# Nanobody mutations against a bacterial DUF4258 domain-containing protein

Target, a DUF4258 domain-containing protein: MGEIKAFKMTRERFEKLVNRLAADSSNITFINNCTHGDWERAVNYRQMLVCLQKGSVLSDPRWDEESQTHIGNMGRFHAGQDIVLEIALEKKQHLYVINVCQ

Starting nanobody (numbered sequentially along the chain): QVQLVETGGGLVQPGGSLRLSCTASGFTFSSYYMYWVRQAPGKGLEWLSGINYDGVIKSYARSVKGRFTISRDNAKNTLYLQMNSLQPDDTAVYFCVKSTFSLEEKETHYYWGQGTQVTVSS

In silico complex, binder last:
Amino acid sequence: MGEIKAFKMTRERFEKLVNRLAADSSNITFINNCTHGDWERAVNYRQMLVCLQKGSVLSDPRWDEESQTHIGNMGRFHAGQDIVLEIALEKKQHLYVINVCQ
Amino acid sequence: QVQLVETGGGLVQPGGSLRLSCTASGFTFSSYYMYWVRQAPGKGLEWLSGINYDGVIKSYARSVKGRFTISRDNAKNTLYLQMNSLQPDDTAVYFCVKSTFSLEEKETHYYWGQGTQVTVSS
Repeated sequence: MGEIKAFKMTRERFEKLVNRLAADSSNITFINNCTHGDWERAVNYRQMLVCLQKGSVLSDPRWDEESQTHIGNMGRFHAGQDIVLEIALEKKQHLYVINVCQ
Repeated sequence: QVQLVETGGGLVQPGGSLRLSCTASGFTFSSYYMYWVRQAPGKGLEWLSGINYDGVIKSYARSVKGRFTISRDNAKNTLYLQMNSLQPDDTAVYFCVKSTFSLEEKETHYYWGQGTQVTVSS
């Protein structure tokens, strides 16, 4: 009934799903070209994981017709360690980190 | 067909400013992460700045942070780069780039404009 009507992925729903899924690393895939330039220190995998687990959603998530996923951002700004991740959410089951920003 | 056309390049003196524009067509511009990337003579590609679909999230490479400002006008399908305090090392071809995530391929694809030349010289 309600799920056939327009499902809206709110910031709160997106954040809650991302935080929950990120508690198990098997639910996370980092796309191999998700970093740029200065981010060759992608060895900061821990920072990305903490961002997924404890970060905040910064924009309304949107449905992306090309990828058929909900896409949103997760940011964490803590003690000079500012990071923003672009995330594709596959059917509430899996996270793809598709872009990393500082 | 995705098309990205950069304009606004040219010759500018050190310390000067320049504003680049990128006009997009062939896709829903307001739905995608966009980037500016440059290539200096004899150098590889340097990712400079990115902006999310609604302009709330902006990122910058260390080399340009504080000097360059990315922005977008979704009503005009246009991406901008305001470049201040330009130096000879900023001489490059500047490209507008659209990012597209493919779930089936599990990878990000990039669509590139033709680029616009910026030359900083006295």

All structures and outcomes here are computed predictions, not laboratory measurements.

## Mutant 1

What does Ile57→Val do in the binder's CDR2?

Result: Predicted binding is improved, and this mutant becomes the incumbent. Isoleucine lies against target Leu58, Asn73 and Val84, whereas valine meets Val84 and Cys101. Binder Arg62 also loses its salt bridge to target Asp38, so the contacts do not readily explain the gain.

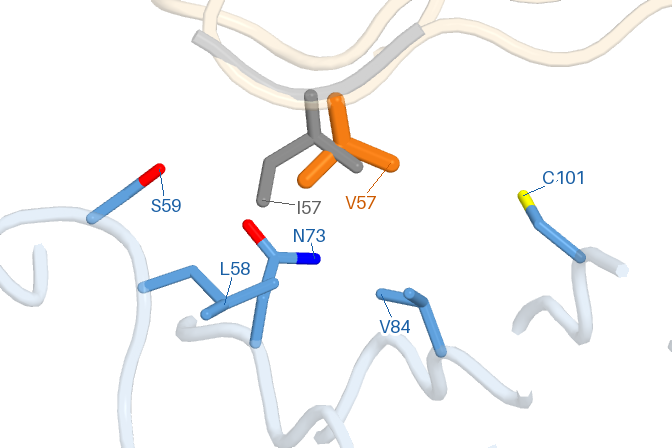
Ile57→Val, with the old side chain gray, the new one orange, and target residues including Leu58, Val84 and Cys101 blue. Throughout, dashed lines are the polar contacts of just the one model drawn; a bond that most other predictions lack is treated as absent in the text.

## Mutant 2

How does Thr100→Asp + Thr108→Leu fare in CDR3?

Result: Predicted binding is essentially unchanged, and the incumbent stays. Leu108 settles against target Ile31, Asn33, Cys34 and Ile98, a patch that threonine only grazes. Asp100, however, puts a negative charge beside target Glu66, which may cancel the benefit of that packing.

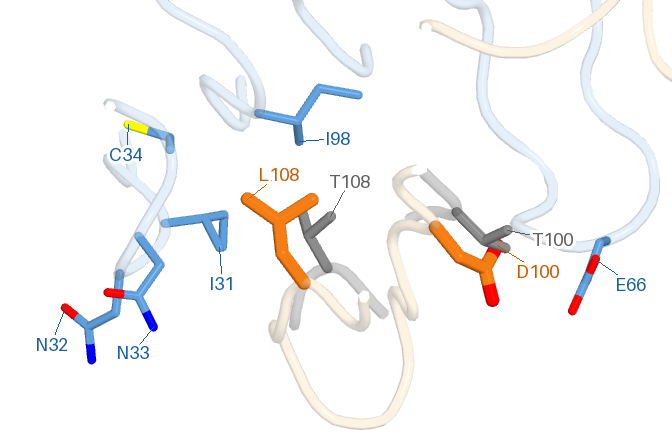
Thr100→Asp + Thr108→Leu, with target Ile31, Glu66 and Ile98.

## Mutant 3

What follows from Ser30→Gln + Tyr32→His in CDR1?

Result: The pair is computed to be about neutral and is not kept. His32 gives up tyrosine's hydrogen bonds to target Asp64 and Glu66. In possible compensation, the Gln30 backbone bonds to target Arg62 and the salt bridge to target Asp38 returns.

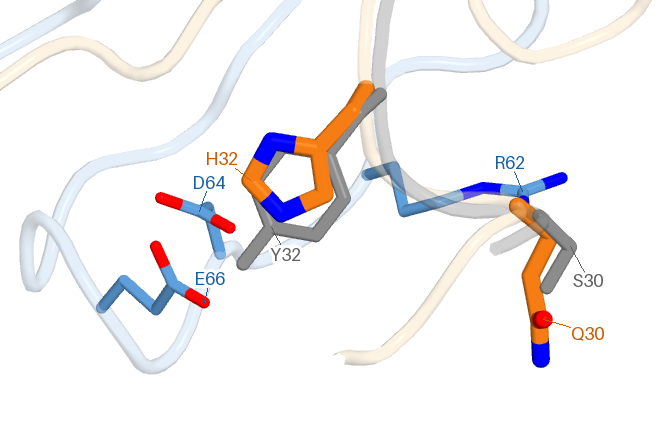
Ser30→Gln + Tyr32→His, with target Arg62, Asp64 and Glu66.

## Mutant 4

What is the effect of Ser31→Tyr + Tyr35→Phe + Tyr53→Phe, across CDR1 and CDR2?

Result: Predicted binding is greatly reduced, and the mutant cannot be placed reliably on the target. In the incumbent, Tyr35 hydrogen-bonds to target Asn99, and Tyr53 to the target backbone at Asp60 and Ile71. Removing their hydroxyls may be costly, though added bulk at 31 could also contribute.

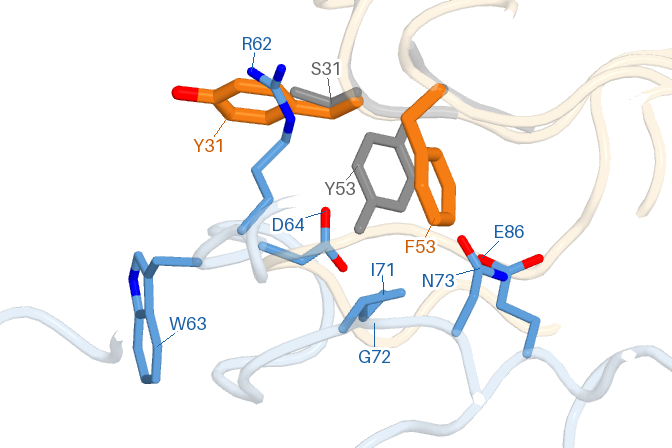
Ser31→Tyr + Tyr53→Phe, overlaid on the incumbent's pose, with target Arg62, Trp63 and Ile71.

## Mutant 5

How does the complex respond to Phe101→Met in CDR3?

Result: The mutation is computed to be unfavorable. Phenylalanine rests among target Ile31, Ala88, Tyr96 and Ile98, while methionine reaches only Ser67 and Ile98. A flexible chain seems to cover this hydrophobic patch less well than a broad ring.

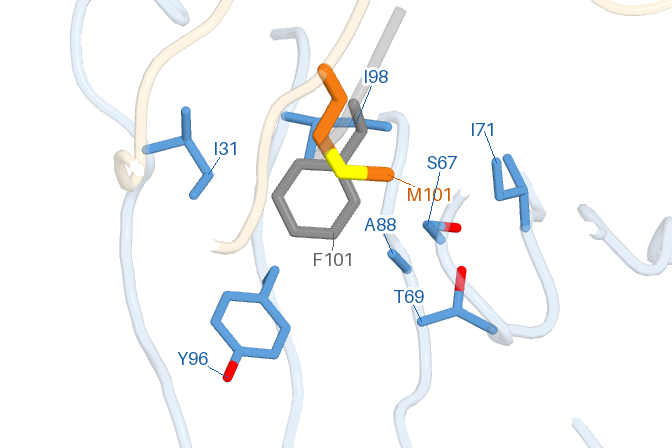
Phe101→Met, with target Ile31, Ala88, Tyr96 and Ile98.

## Mutant 6

What happens with Thr108→Trp in CDR3?

Result: It is predicted to destabilize the complex greatly. Tryptophan makes more contact than threonine, touching target Asn33 and Ile98 and bonding to the latter's backbone. Yet binder Phe101 loses target Ala88, and CDR1 loses contacts too, suggesting that the large ring displaces other parts of the interface.

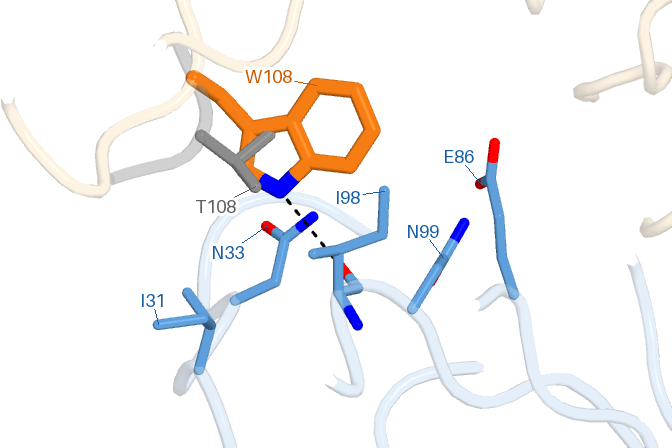
Thr108→Trp, with target Ile31, Asn33 and Ile98.

## Mutant 7

What comes of Tyr110→Ala in CDR3?

Result: This is computed to be highly unfavorable, and no dependable bound structure emerges. Tyr110 leans on target His36 and hydrogen-bonds to it and to the target's Asn33 backbone. Alanine has neither ring nor hydroxyl, so the mutation probably removes an anchor.

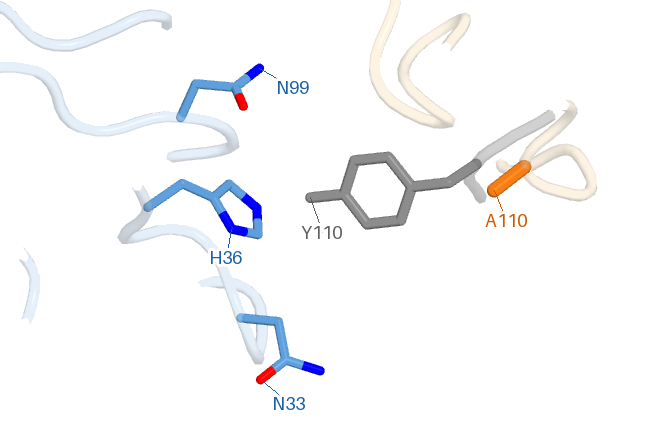
Tyr110→Ala, overlaid on the incumbent's pose, with target Asn33, His36 and Asn99.

## Mutant 8

How does Tyr53→Phe + Val56→Thr in CDR2 compare with the incumbent?

Result: Predicted binding is sharply reduced. Phe53 still touches target Arg62 but loses tyrosine's other packing and its bonds to the target backbone. Thr56 gives up valine's contact with target Leu58, and binder Asp54 no longer bonds to target Ser59. The missing hydroxyl is a plausible cause, but it is not tested alone.

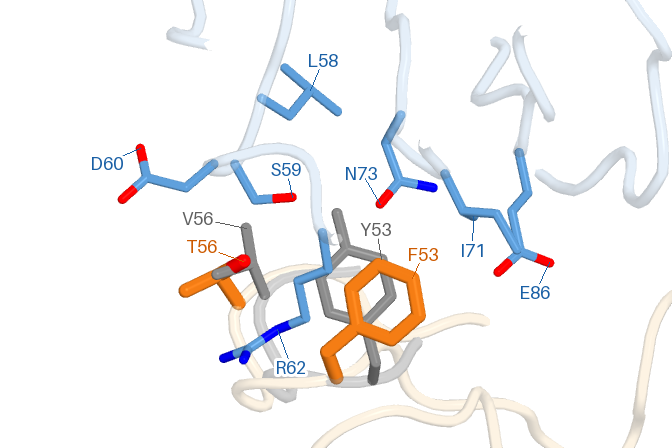
Tyr53→Phe + Val56→Thr, with target Leu58, Asp60, Arg62 and Ile71.

## Mutant 9

What does Tyr53→Lys + Thr100→Lys + Glu107→Leu do across CDR2 and CDR3?

Result: The set is computed to be very unfavorable. Lys53 trades tyrosine's network for a positive charge near target Arg62, and the likely repulsion may add to the loss. Lys100 gains contact with target Glu66, while binder position 107 remains peripheral.

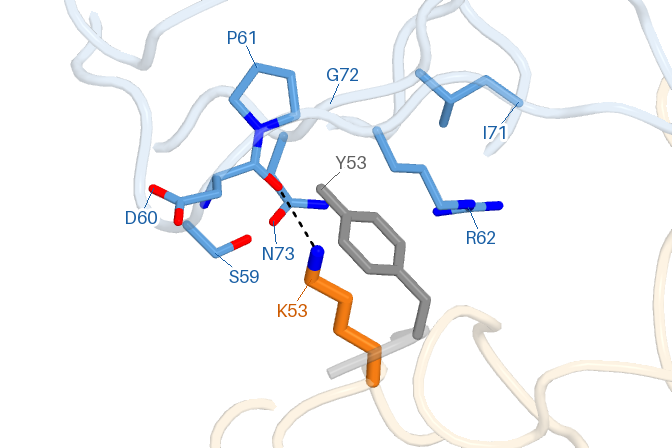
Tyr53→Lys, with target Asp60, Arg62 and Ile71.

## Mutant 10

What is the outcome of Leu103→Ile in CDR3?

Result: Predicted binding is about the same, so leucine stays. Isoleucine keeps target Glu90 and Tyr96 and exchanges Thr69 for Ser67. This surface apparently accepts either of these equally sized aliphatic shapes.

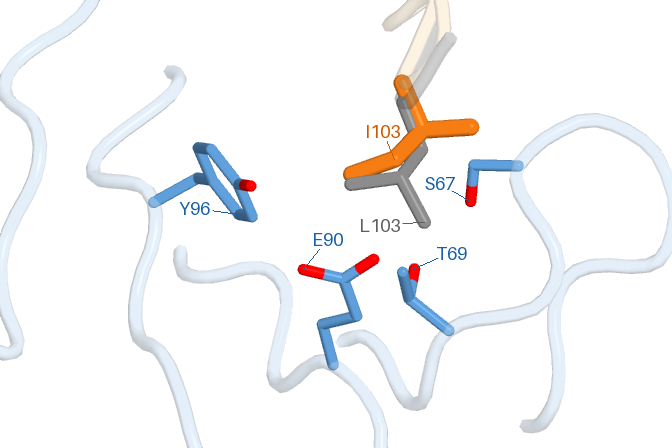
Leu103→Ile, with target Ser67, Thr69, Glu90 and Tyr96.

## Mutant 11

What follows from Thr100→Ser + Thr108→Val in CDR3?

Result: The pair is predicted to stabilize the complex and joins Val57 in the incumbent. Both threonines only brush the target, whereas Ser100 hydrogen-bonds to target Glu66 and Val108 presses against target Ile98. A small donor by the acid and a nonpolar group by the hydrophobic patch could each contribute.

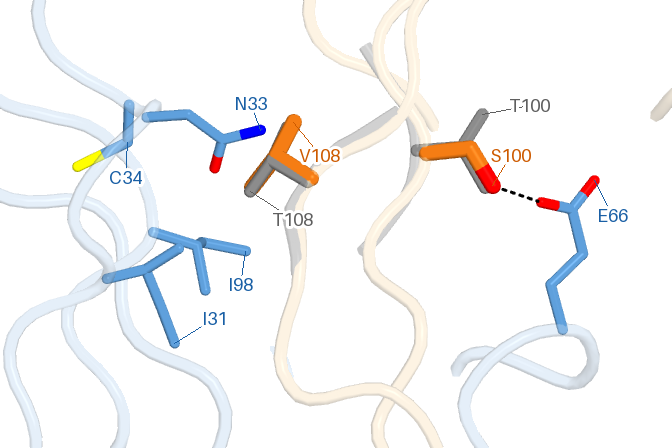
Thr100→Ser + Thr108→Val, with target Ile31, Glu66 and Ile98.

## Mutant 12

How does Ser31→Gln + Tyr32→Lys + Val108→Ile fare across CDR1 and CDR3?

Result: The combination is computed to be favorable and becomes the incumbent. Gln31 stays against target Arg62 and reaches beyond serine to bond with the target backbone at Trp63 and Glu65. Lys32 replaces hydrogen bonds with salt bridges to target Asp64 and Glu66. Ile108 extends valine's packing to target Ile31, Asn33 and Cys34. Charge pairing and fuller packing probably help, but their shares cannot be separated.

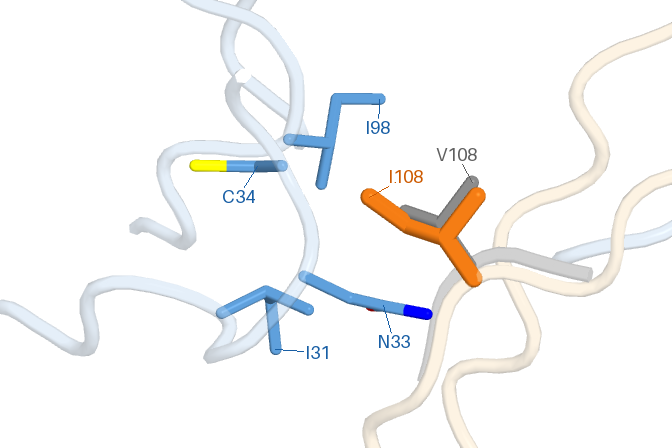
Val108→Ile, with target Ile31, Asn33, Cys34 and Ile98.

## Mutant 13

What happens with Tyr53→Thr + Ile108→Gly, in CDR2 and CDR3?

Result: Predicted binding is greatly reduced, and the binder shifts on the target. Of tyrosine's partners, Thr53 retains only target Arg62, and Gly108 has no side chain to lay against target Ile31 and Ile98. New hydrogen bonds from binder Tyr33 to target Gly72 and Asn73 apparently cannot compensate.

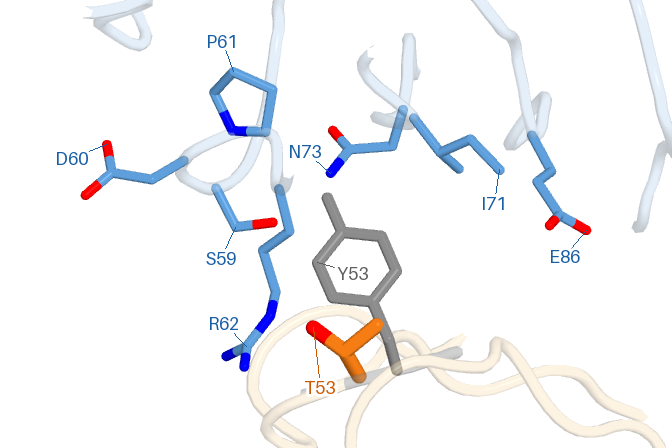
Tyr53→Thr, with target Asp60, Arg62 and Ile71.

## Mutant 14

What is the effect of Asn52→Gln + Val57→Leu + Leu103→Phe, in CDR2 and CDR3?

Result: These mutations are predicted to destabilize the complex strongly. Gln52 loses asparagine's bond to target Asn73, Leu57 loses target Val84, and neighboring binder Tyr53 sheds some packing. Phe103 adds target Ser67 to leucine's contacts. Every replacement is larger, so crowding is a possible explanation.

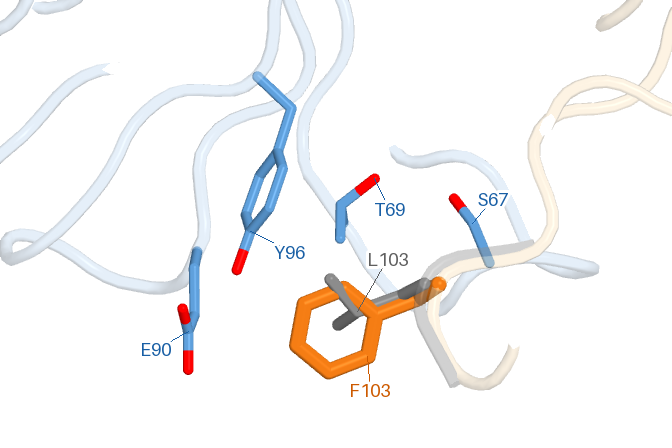
Leu103→Phe, with target Ser67, Thr69, Glu90 and Tyr96.

## Mutant 15

What comes of Asn52→Tyr + Lys106→Tyr + Ile108→Asn, in CDR2 and CDR3?

Result: Predicted binding is reduced. Tyr52 bonds to the target's Ile71 backbone while binder Tyr53 loses that bond, suggesting competition between the rings. Asn108 gains hydrogen bonds to the target backbone but sacrifices most of isoleucine's packing. Tyr106, like lysine, rests on target Tyr96.

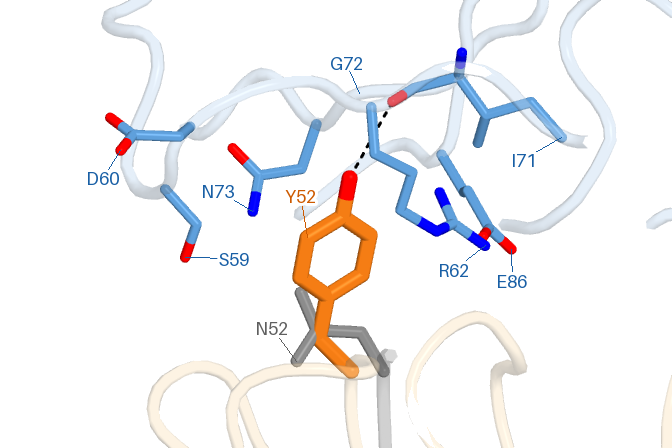
Asn52→Tyr, with target Ser59, Ile71, Asn73 and Glu86.

## Mutant 16

How does the complex respond to Lys32→His + Lys106→Phe, in CDR1 and CDR3?

Result: The pair is computed to be highly unfavorable. Histidine, shorter and mostly uncharged, loses the salt bridges to target Asp64 and Glu66. Phe106 preserves contact with target Tyr96, which makes position 32 the likelier cause without proving it.

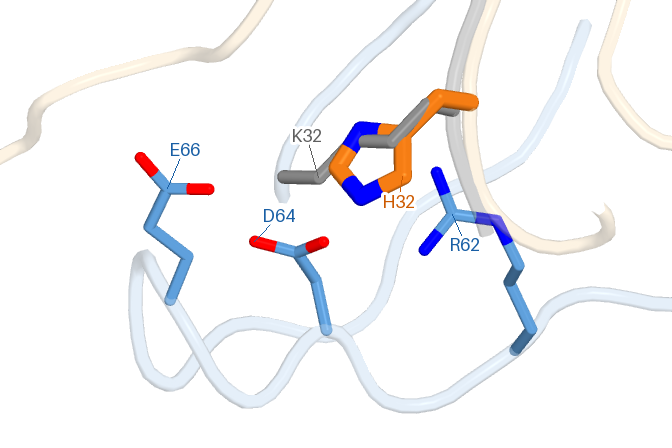
Lys32→His, with target Arg62, Asp64 and Glu66.

## Mutant 17

What does Ser59→Leu + Leu103→Phe do in the binder's CDR2 and CDR3?

Result: A large reduction in binding is predicted. Leu59 touches target Trp39 and Cys101, as serine does, while Phe103 swaps target Thr69 for Ser67. Binder Tyr33 loses its bond to target Asn99, but packing around target Trp39 grows. These contacts do not explain so large a drop.

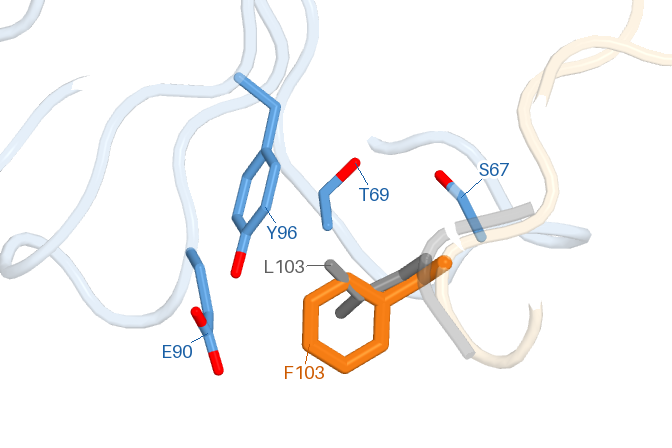
Leu103→Phe, with target Ser67, Thr69, Glu90 and Tyr96.

## Mutant 18

How does Tyr35→Arg + Leu103→Glu, in CDR1 and CDR3, compare with the incumbent?

Result: It is predicted to destabilize the complex severely. Arg35 keeps a hydrogen bond to target Asn99 but lacks the ring contact with target His36. Glu103 retains leucine's packing and bonds to target Tyr96, yet sits close to target Glu90. Lost packing, charge repulsion or both may be responsible.

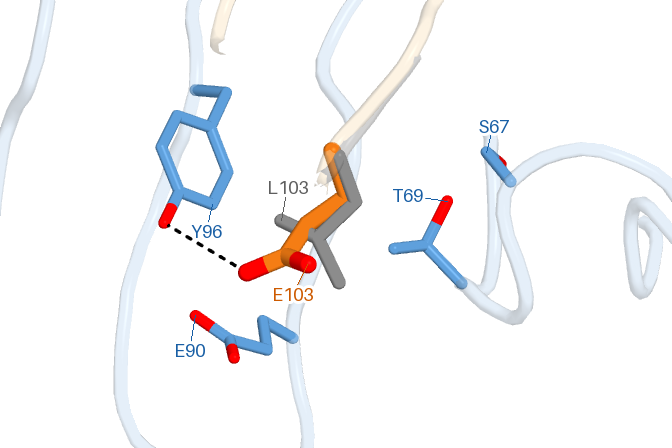
Leu103→Glu, with target Thr69, Glu90 and Tyr96.

## Mutant 19

What is the outcome of Phe101→Tyr in CDR3?

Result: The mutation is computed to be unfavorable. The ring keeps the same neighbors, but binder Tyr33 loses its bond to target Asn99, and binder Arg62 its salt bridge to target Asp38. The added hydroxyl finds no hydrogen-bond partner on the target and may sit poorly in this largely nonpolar patch.

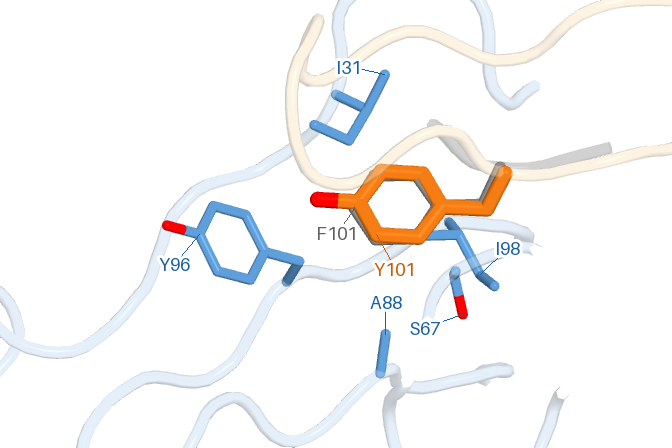
Phe101→Tyr, with target Ile31, Ala88, Tyr96 and Ile98.

## What this target wants from a binder

The best design is mutant 12: QVQLVETGGGLVQPGGSLRLSCTASGFTFSQKYMYWVRQAPGKGLEWLSGINYDGVVKSYARSVKGRFTISRDNAKNTLYLQMNSLQPDDTAVYFCVKSSFSLEEKEIHYYWGQGTQVTVSS

It carries Ser31→Gln + Tyr32→Lys + Ile57→Val + Thr100→Ser + Thr108→Ile. Predicted binding is greatly improved over the start, and the interface is modelled with confidence.

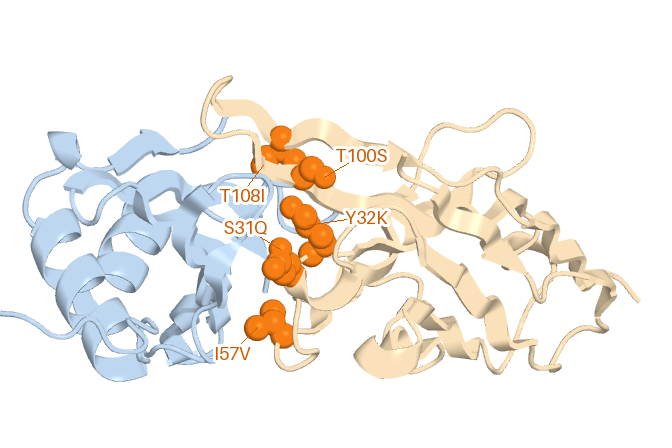
The final complex, with the target pale blue, the binder pale orange, and side chains that differ from the start as orange spheres.

The predictions favor well-fitted nonpolar side chains in CDR3: Phe101 against target Ile31, Ala88, Tyr96 and Ile98, leucine or isoleucine at binder 103, and a medium aliphatic residue such as isoleucine at 108.

They also favor binder tyrosines that both pack and hydrogen-bond: Tyr110 and Tyr35 by target His36, and Tyr53 by the target's Asp60 and Ile71 backbone. The target's acidic stretch from Asp64 to Glu66 appears to suit donors and positive charges, supplied by binder Gln31, Lys32 and Lys98. In CDR2, valine is preferred to isoleucine at 57.

The clearest things to avoid, each computed to be unfavorable alone, are methionine or tyrosine at binder 101, tryptophan at 108 and alanine at 110. Combined mutations argue, less directly, against replacing binder Tyr35, Tyr53 or Lys32, enlarging positions 52 or 103, and placing like charges beside target Arg62 or Glu90.